Scientist: How does a nanobody grip a mostly helical surface where small hydrophobic patches lie among charged side chains? That is the problem at this site on an Ig domain protein from Paenibacillus illinoisensis.

The target is: MVAFTLNNVGAAQAVVGGKYDASTKMFEFNMQQNGMFGVLGVNVAFKDLINVNWAVEGIEALAARGAIEGTGAGEFNPTSQVTRAEFLKTLMNSFDLLDETAKPSFSDVKEGTWYSTTIASAHKLGIVKGNADGSFGPNEPITREEMAVMIYRLAGNLNVTLPSEGEEVSAKFADLKNLSLESSAAIEAVRKGGLITGMPDGRFDPKGQTTRAQAVTVIYRLLTNLEK

The starting nanobody is: QVQLQESGGGLVQAGGSLRLSCAASGNVDSIYMSGWYRQAPGKEREFVAGIRGRSTVYADSVKGRFTISRDNAKNTVYLQMNSLKPEDTAVYYCAALDRDTYYDYWGQGTQVTVSS

Here is the predicted structure of the unmutated complex.
Amino acid sequence: MVAFTLNNVGAAQAVVGGKYDASTKMFEFNMQQNGMFGVLGVNVAFKDLINVNWAVEGIEALAARGAIEGTGAGEFNPTSQVTRAEFLKTLMNSFDLLDETAKPSFSDVKEGTWYSTTIASAHKLGIVKGNADGSFGPNEPITREEMAVMIYRLAGNLNVTLPSEGEEVSAKFADLKNLSLESSAAIEAVRKGGLITGMPDGRFDPKGQTTRAQAVTVIYRLLTNLEK
Amino acid sequence: QVQLQESGGGLVQAGGSLRLSCAASGNVDSIYMSGWYRQAPGKEREFVAGIRGRSTVYADSVKGRFTISRDNAKNTVYLQMNSLKPEDTAVYYCAALDRDTYYDYWGQGTQVTVSS
């Protein structure tokens, strides 16, 4: 179930911050504007989720919102690695942050690619900054550190409250040394509320790559912690 | 460029308090966030606390005992360290992130020694 409103040309847009409760089959959302609103019953099912049961709720919720799509033929490919551009698109869509007028400013992001508006919008909002050489690396696998930094920037720049309680509130990780100031702050900010949890071996693994299921779960945790 | 100068380190008994200061000079208007790190003998440098605007973040080992704050008029960041433990013994480094270049500037470090 997805709440939506109509834009200036009568096209439906998903309402930011809504959530579906599967037990009640009800959709809860925050009203952010006056206008016409509607609710659609949306069921999304993928046939390849049997080994990622821990991620199913998030995958279905974000797919129903249009924040992420399957890969065709009823599949999600939950264990595939996610790229920087793919993660950013899911994050930006979940918060309805796309600005169709934004223009890309990175040397490896061409206008007209599927990610160009996403990356340009995120850059305009200060959610991404690019690499020192002027590139973005849209097709590179995203790391856990990079997810933490993007979320940390989103929270600071858009006044989104990060959760402060979670499963790993007091964990100390051995592998957080020699990180930049922003990376260090970001990792602490996202771990204390359980958005990005540690590894079973007691590490955070900041350079670790992320699957599609993991990326969706992080964003879903963030969305479900929005305040009333 | 930004230059950072720490002060306030020293020897203190367990349970005591110290206040570290980090004065910034140069292109201080470009500072996006500031923070503190520490490095104990024979160990890697580790994050202690960060401040971005009014938002603060702390490592779990210091949460509730240390407070980071900023005086914008003096371009100075503070680390108030209470209930000090011998494990807090380290060289403490101030860091600042430049909003335009995203370069981390570092101070020279100040020694904090907590005796049992």
């Amino acid at each position: 179930m997805v709440a939506f409103t109509l834009n200036n040309v009568g096209a439906a847009q998903a309402v930011v911050g809504g959530k579906y409760d599967a037990s009640t089959k009800m959709f809860e959302f925050n009203m952010q504007q006056n206008g016409m609103f509607g609710v659609l019953g949306v069921n999304v099912a993928f046939k390849d989720l049997i080994n990622v049961n821990w991620a199913v709720e998030g995958i279905e919720a974000l797919a129903a919102r249009g924040a992420i799509e399957g890969t065709g033929a009823g599949e999600f490919n939950p264990t595939s690695q996610v790229t920087r551009a793919e993660f950013l698109k899911t994050l930006m869509n979940s918060f309805d942050l796309l600005d169709e007028t934004a223009k890309p400013s990175f040397s490896d992001v061409k206008e007209g690619t599927w990610y160009s508006t996403t990356i340009a919008s995120a850059h305009k909002l200060g959610i991404v900054k690019g690499n020192a050489d002027g590139s973005f690396g849209p097709n590179e696998p995203i790391t856990r550190e990079e997810m933490a930094v993007m979320i940390y920037r989103l929270a600071g720049n858009l006044n989104v409250t990060l959760p402060s309680e979670g499963e790993e509130v007091s964990a100390k990780f051995a592998d957080l040394k020699n990180l930049s100031l922003e990376s260090s702050a970001a990792i602490e900010a996202v771990r204390k509320g359980g958005l990005i949890t540690g590894m079973p071996d007691g590490r955070f693994d900041p350079k670790g790559q992320t699957t599609r299921a993991q990326a969706v779960t992080v964003i879903y945790r963030l969305l479900t912690n929005l305040e009333k | 460029q930004v230059q950072l100068q720490e002060s306030g380190g020293g020897l203190v008994q367990a349970g005591g308090s110290l206040r570290l200061s980090c004065a910034a000079s140069g292109n201080v208007d470009s500072i996006y966030m500031s923070g503190w790190y520490r490095q104990a003998p024979g160990k890697e440098r580790e994050f202690v606390a960060g401040i971005r605007g009014r938002s603060t973040v702390y490592a779990d080992s210091v949460k509730g005992r240390f407070t980071i704050s900023r005086d914008n008029a003096k371009n100075t960041v503070y680390l108030q360290m209470n209930s000090l433990k011998p494990e807090d013994t380290a060289v403490y480094y101030c860091a600042a992130l430049d909003r335009d270049t995203y370069y981390d500037y570092w101070g020279q470090g100040t020694q904090v020694t907590v005796s049992s």

Colleague: The structures and binding effects here all come from computation, not experiment. Numbering is sequential along each chain, without an antibody scheme.

In the starting binder's framework, Y37 hydrogen bonds to target S184 and the backbone of L179, S180 and L181. F47 rests on target S184, A185 and E188, and D60 forms a salt bridge with target R191. From the loops, M33 meets target Y152, L181 and E182, with further contacts from binder R52, V57, L97, Y102 and D104. Each step is compared with the baseline, the best design so far.

Scientist: Is G35S predicted to bind better, worse or the same as the starting design?

Colleague: Far worse. G35 in CDR1 only grazes target L181, yet with serine the model finds no reliable binding arrangement. There may be too little room for a side chain here.

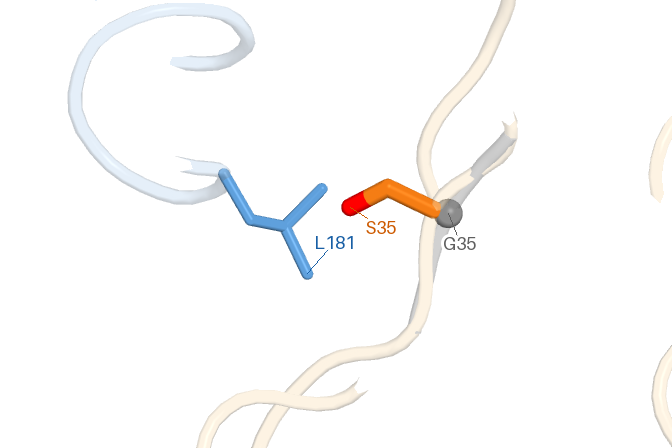
G35S is overlaid on the earlier pose near target L181, with the old residue gray, the new orange and the target blue. Each close-up shows one of several predicted models, with close polar atoms joined by dashes; only those that persist from model to model count as bonds in the text.

Scientist: Is Y32L/A59G/R99Y predicted to be an improvement?

Colleague: Yes, and it becomes the baseline. In CDR1, L32 gives up the tyrosine's faint contacts with target N157 and E182. Position 59 in CDR2 still brushes target E188, and Y99 in CDR3 just reaches target K129, where arginine had no stable contact.

Elsewhere, binder R52 trades its hydrogen bond to the target Y152 backbone for one to N157 and a salt bridge with E182, while binder Y102 settles against E182. The benefit may therefore be indirect, and no single mutation can take the credit.

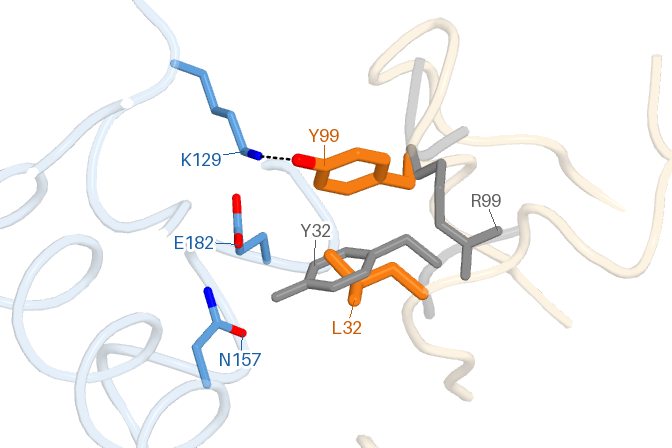
Y32L and R99Y are shown with target K129, N157 and E182.

Scientist: Up, down or flat: what does S34A/R52K/G59Y do to predicted binding?

Colleague: Sharply down, with no dependable pose. In the baseline, R52 in CDR2 lies against target Y152 and bonds with N157 and E182, while S34 in CDR1 and G59 only skim the target. Lysine keeps the charge but lacks arginine's flat, hydrogen-bonding guanidinium group. That could matter, but so could either other mutation.

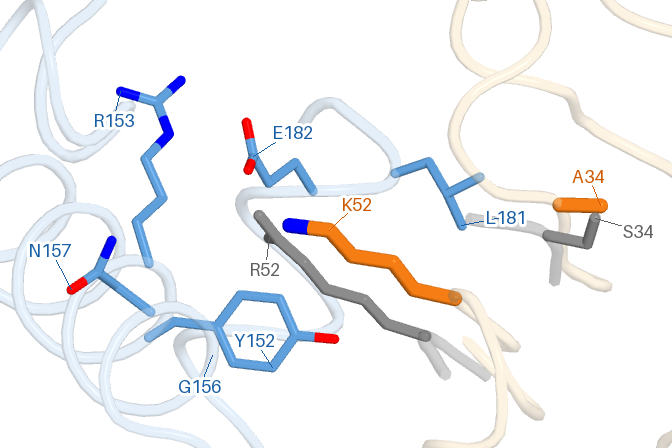
R52K and S34A are shown with target Y152, R153, G156, N157, L181 and E182.

Scientist: Does G59L come out better, worse or the same?

Colleague: Far worse in the prediction. Leucine loses glycine's light touch on target E188. Binder R52, V57 and Y102 also lose their packing against target Y152, A185 and E182 respectively, although F47 gains contact with target L181. Bulk at 59 may shift how the whole binder sits.

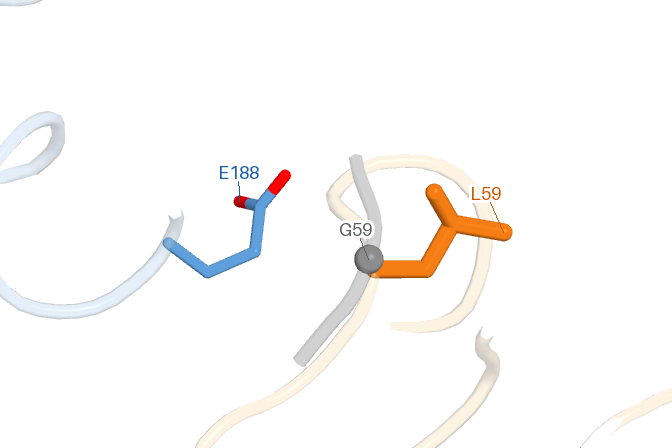
G59L is shown with target E188.

Scientist: Would Y58F/Y99M/D104G improve on the baseline?

Colleague: No, it is a large predicted setback, and no convincing complex emerges. Y58 in CDR2 and Y99 have only marginal contacts, but D104 in CDR3 sits against target L181 and hydrogen bonds to its backbone. Glycine has no side chain to do that, a plausible cause that this step doesn't isolate.

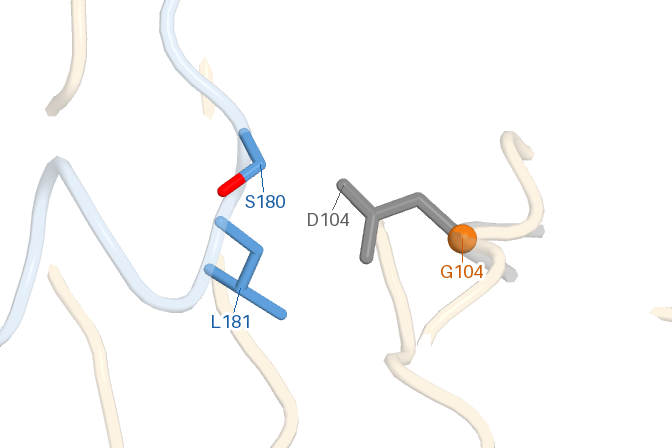
D104G is overlaid on the earlier pose beside target S180 and L181.

Scientist: Which way does R52L/Y58K/L97Y move predicted binding?

Colleague: Far down, leaving the binder's placement uncertain. Leucine cannot make R52's polar bonds to target N157 and E182. Lysine adds charge where Y58 grazed target E188, and tyrosine enlarges CDR3's L97, which rested on target E182. Their effects can't be separated here.

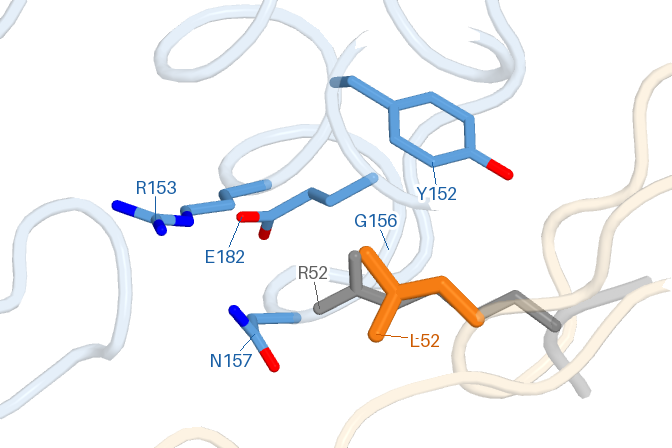
R52L is shown with target Y152, R153, G156, N157 and E182.

Scientist: Is T56Q/V57L/Y102Q expected to be better, worse or the same?

Colleague: Far worse, without a trustworthy pose. In the baseline's CDR2, T56 just reaches target K192, and V57 fits against A185, E188 and A189. Y102 in CDR3 lies against target K129 and E182 and hydrogen bonds to R153 and E182. Leucine might crowd the alanine patch, or glutamine might be a poor substitute for the ring, though T56Q could also contribute.

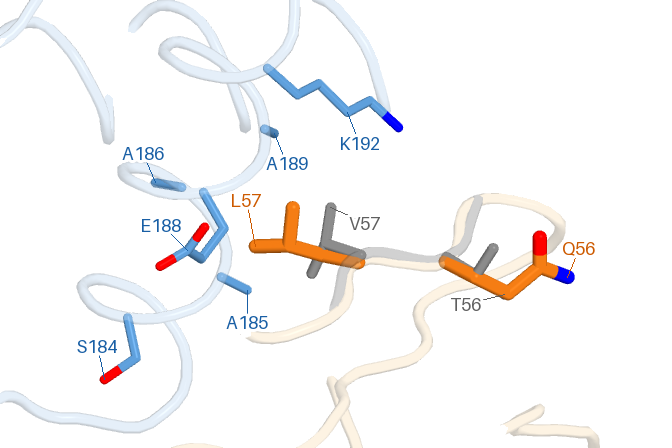
V57L and T56Q are overlaid on the earlier pose near target A185, E188, A189 and K192.

Scientist: Is R52M/G59N/D104N a predicted improvement?

Colleague: No, a long way backward, and the model cannot place it reliably. Methionine removes R52's charge and hydrogen-bond donors, N59 adds bulk near target E188, and N104 neutralizes the aspartate that bonds to target L181's backbone. Any of these could be responsible.

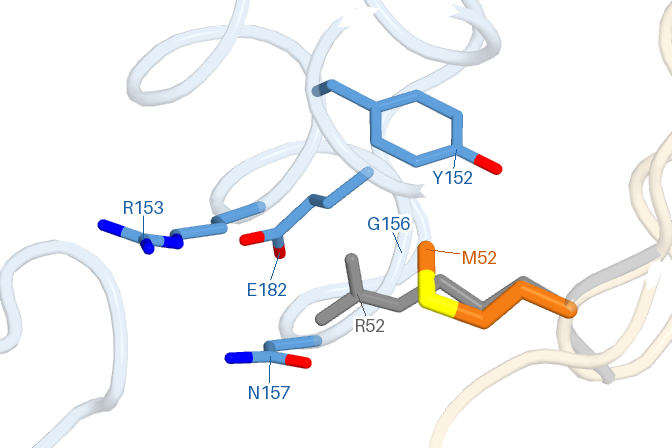
R52M is overlaid on the earlier pose with target Y152, R153, G156, N157 and E182.

Scientist: Up, down or flat for Y99H?

Colleague: Flat, by prediction, so the baseline keeps Y99. Histidine loses the faint contact with target K129, and binder Y102 stops packing against target E182. Neither contact seems decisive here.

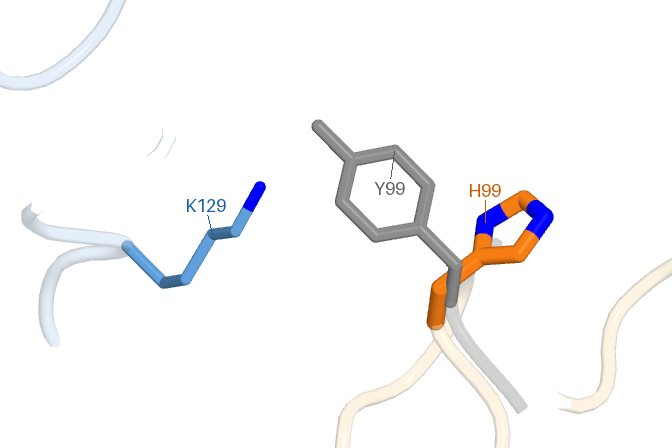
Y99H is shown with target K129.

Scientist: And is Y99K better, worse or the same?

Colleague: Predicted binding is about the same, and Y99 stays. Lysine makes no lasting target contact where tyrosine brushed K129. This position seems peripheral enough to accept quite different side chains.

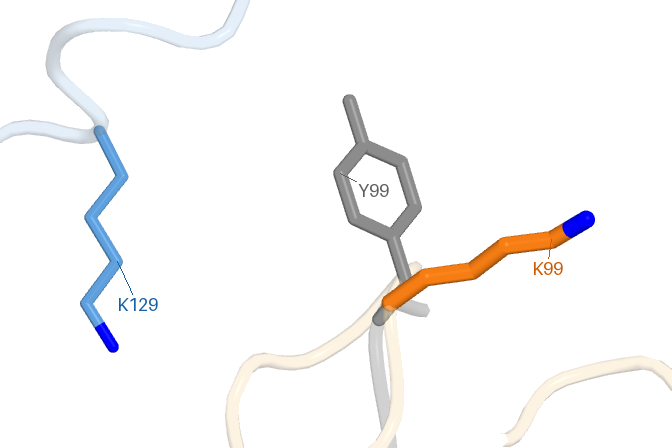
Y99K is shown with target K129.

Scientist: Does R52L alone improve predicted binding?

Colleague: No, it is far worse, with no credible pose. This isolates position 52: replacing the arginine with leucine is enough for a large loss. Leucine is shorter and nonpolar, so it presumably cannot combine packing on target Y152 with reaching the polar groups of N157 and E182.

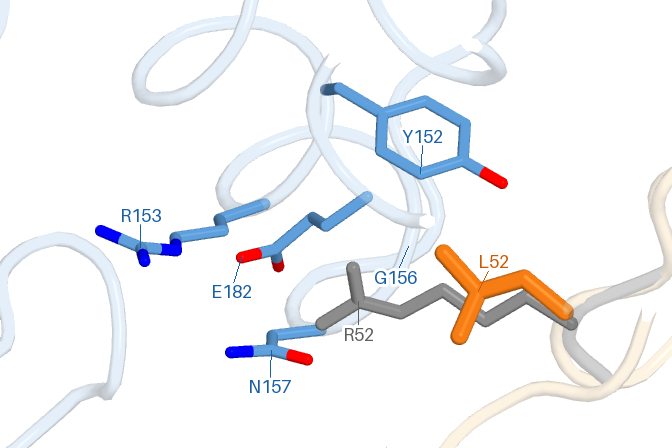
R52L is overlaid on the earlier pose with target Y152, R153, G156, N157 and E182.

Scientist: Where does S34T/G59A/Y99K take predicted binding?

Colleague: Down. T34 and A59 retain the slight contacts with target L181 and E188, K99 loses the one with K129, and binder F47 gains packing on L181. These contacts don't explain the drop. Since Y99K alone is neutral, suspicion falls on the added bulk at 34 or 59.

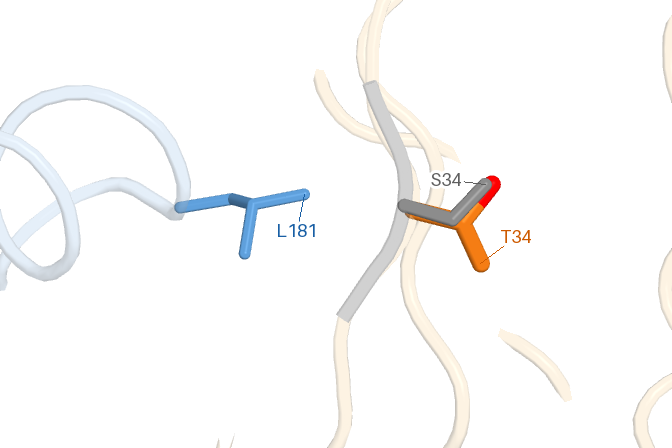
S34T is shown with target L181.

Scientist: Is Y102E better, worse or the same as the baseline?

Colleague: Worse, as modelled. Glutamate still lies against target K129 but loses tyrosine's packing on E182 and its hydrogen bonds to R153 and E182. A hydrogen bond gained between framework E44 and target N178 doesn't compensate. An acid might seem suited to K129 and R153, but nearby E182 may repel it.

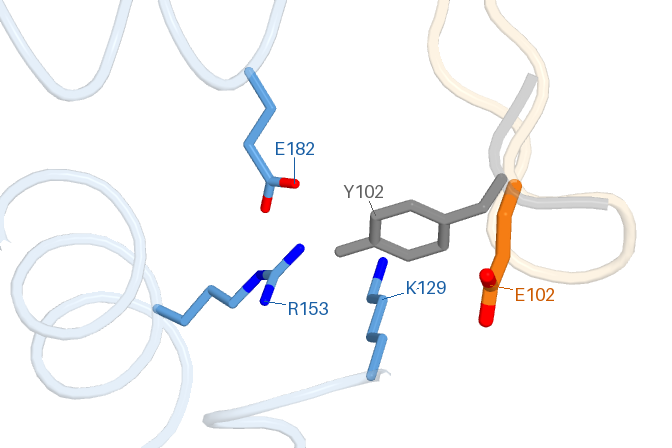
Y102E is shown with target K129, R153 and E182.

Scientist: Should we expect an improvement from L97W?

Colleague: No, predicted binding falls steeply. Leucine fits against target E182, whereas tryptophan yields no well-defined complex. Its large, rigid ring probably exceeds the space available to this CDR3 residue.

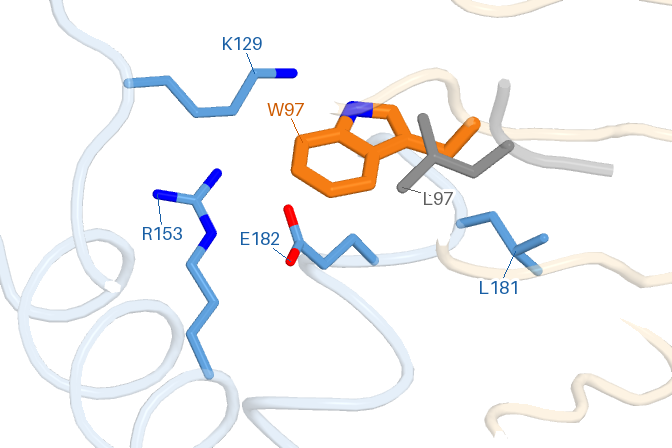
L97W is shown with target K129, R153, L181 and E182.

Scientist: Does Y58H send predicted binding up, down or nowhere?

Colleague: Up, and H58 joins the baseline. Both tyrosine and the smaller histidine only graze target E188 from CDR2, so the contacts leave this gain unexplained.

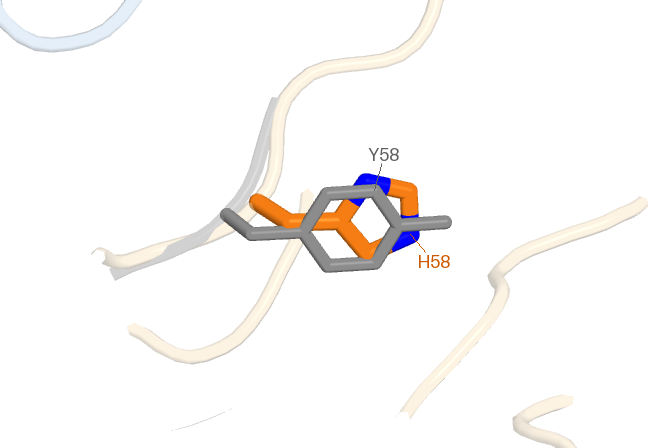
Y58H is shown with no target residue close enough to draw.

Scientist: Is M33L predicted to be better, worse or the same?

Colleague: Better, so it is carried forward. Leucine keeps methionine's contacts with target Y152, L181 and E182 and adds A185, suggesting that a branched side chain in CDR1 fills this hydrophobic patch more snugly. Binder R52 gains packing on target G156, and T56 gains a backbone hydrogen bond with target K192. Salt bridges from binder E46 to target K172 and from R52 to target E182 disappear, so neither seems indispensable.

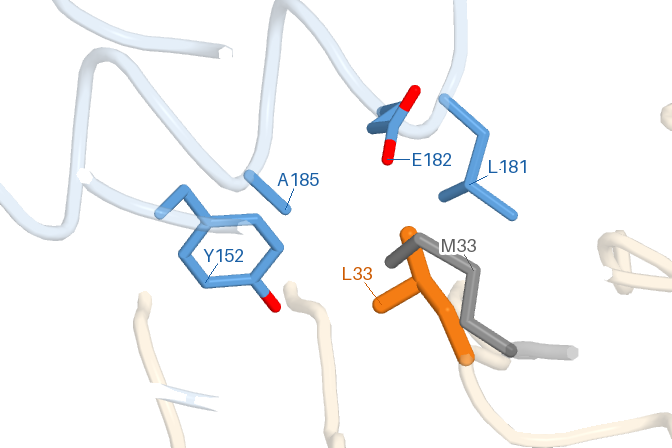
M33L is shown with target Y152, L181, E182 and A185.

Scientist: Would R52N improve on that baseline?

Colleague: No, it is predicted to be far worse, with no reliable pose. Here R52 rests on target Y152 and G156 and hydrogen bonds to N157. Asparagine can also hydrogen bond, but probably lacks the reach. With the salt bridge already gone, arginine's value seems to include its length and shape.

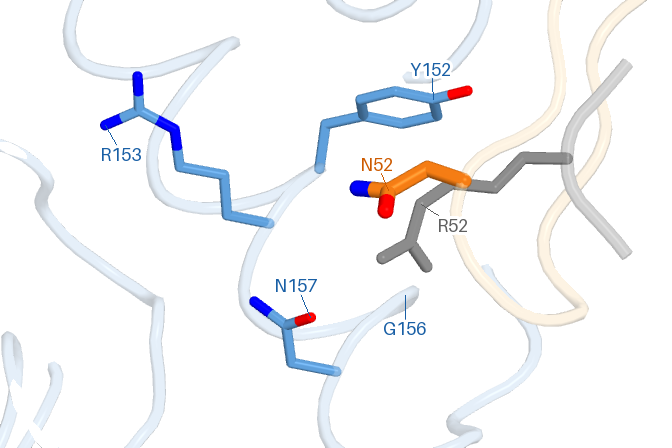
R52N is shown with target Y152, R153, G156 and N157.

Scientist: Which design is best overall?

Colleague: The one carrying Y32L/M33L/Y58H/A59G/R99Y. It is predicted to bind far better than the start, with moderate confidence in the modelled interface.

Its sequence is: QVQLQESGGGLVQAGGSLRLSCAASGNVDSILLSGWYRQAPGKEREFVAGIRGRSTVHGDSVKGRFTISRDNAKNTVYLQMNSLKPEDTAVYYCAALDYDTYYDYWGQGTQVTVSS

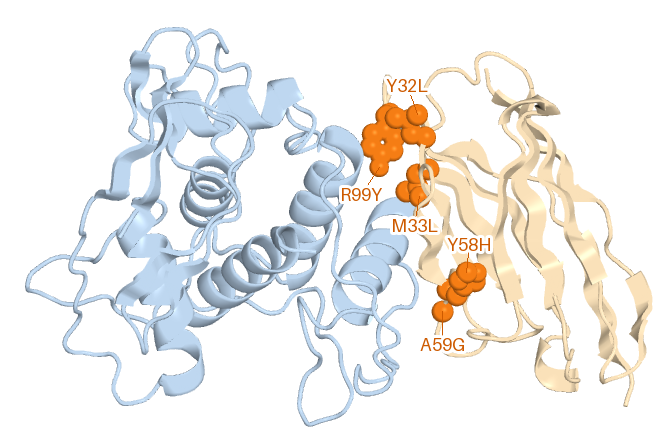
The final complex is shown with the target pale blue, the binder pale orange and side chains that differ from the start as orange spheres.

Scientist: What does this target want from a binder?

Colleague: The predictions favor leucine at binder position 33 against target Y152, L181 and A185, and arginine at 52 reaching Y152, G156 and N157. They favor tyrosine over glutamate at 102, among the mixed charges of target K129, R153 and E182, and leucine over a large ring at 97.

Binder Y37 supplies hydrogen bonds to the target's loop backbone, F47 and V57 cover the helix around target A185, and D60 pairs with target R191. None is mutated alone, so their importance is inferred from contacts. Histidine is favored at 58 for unclear reasons, while 99 accepts tyrosine, histidine or lysine.

The predictions argue against replacing R52, putting an acid at 102, or enlarging G35, G59 or L97. Even a residue that hardly meets the target may need to stay small for its neighbors to fit.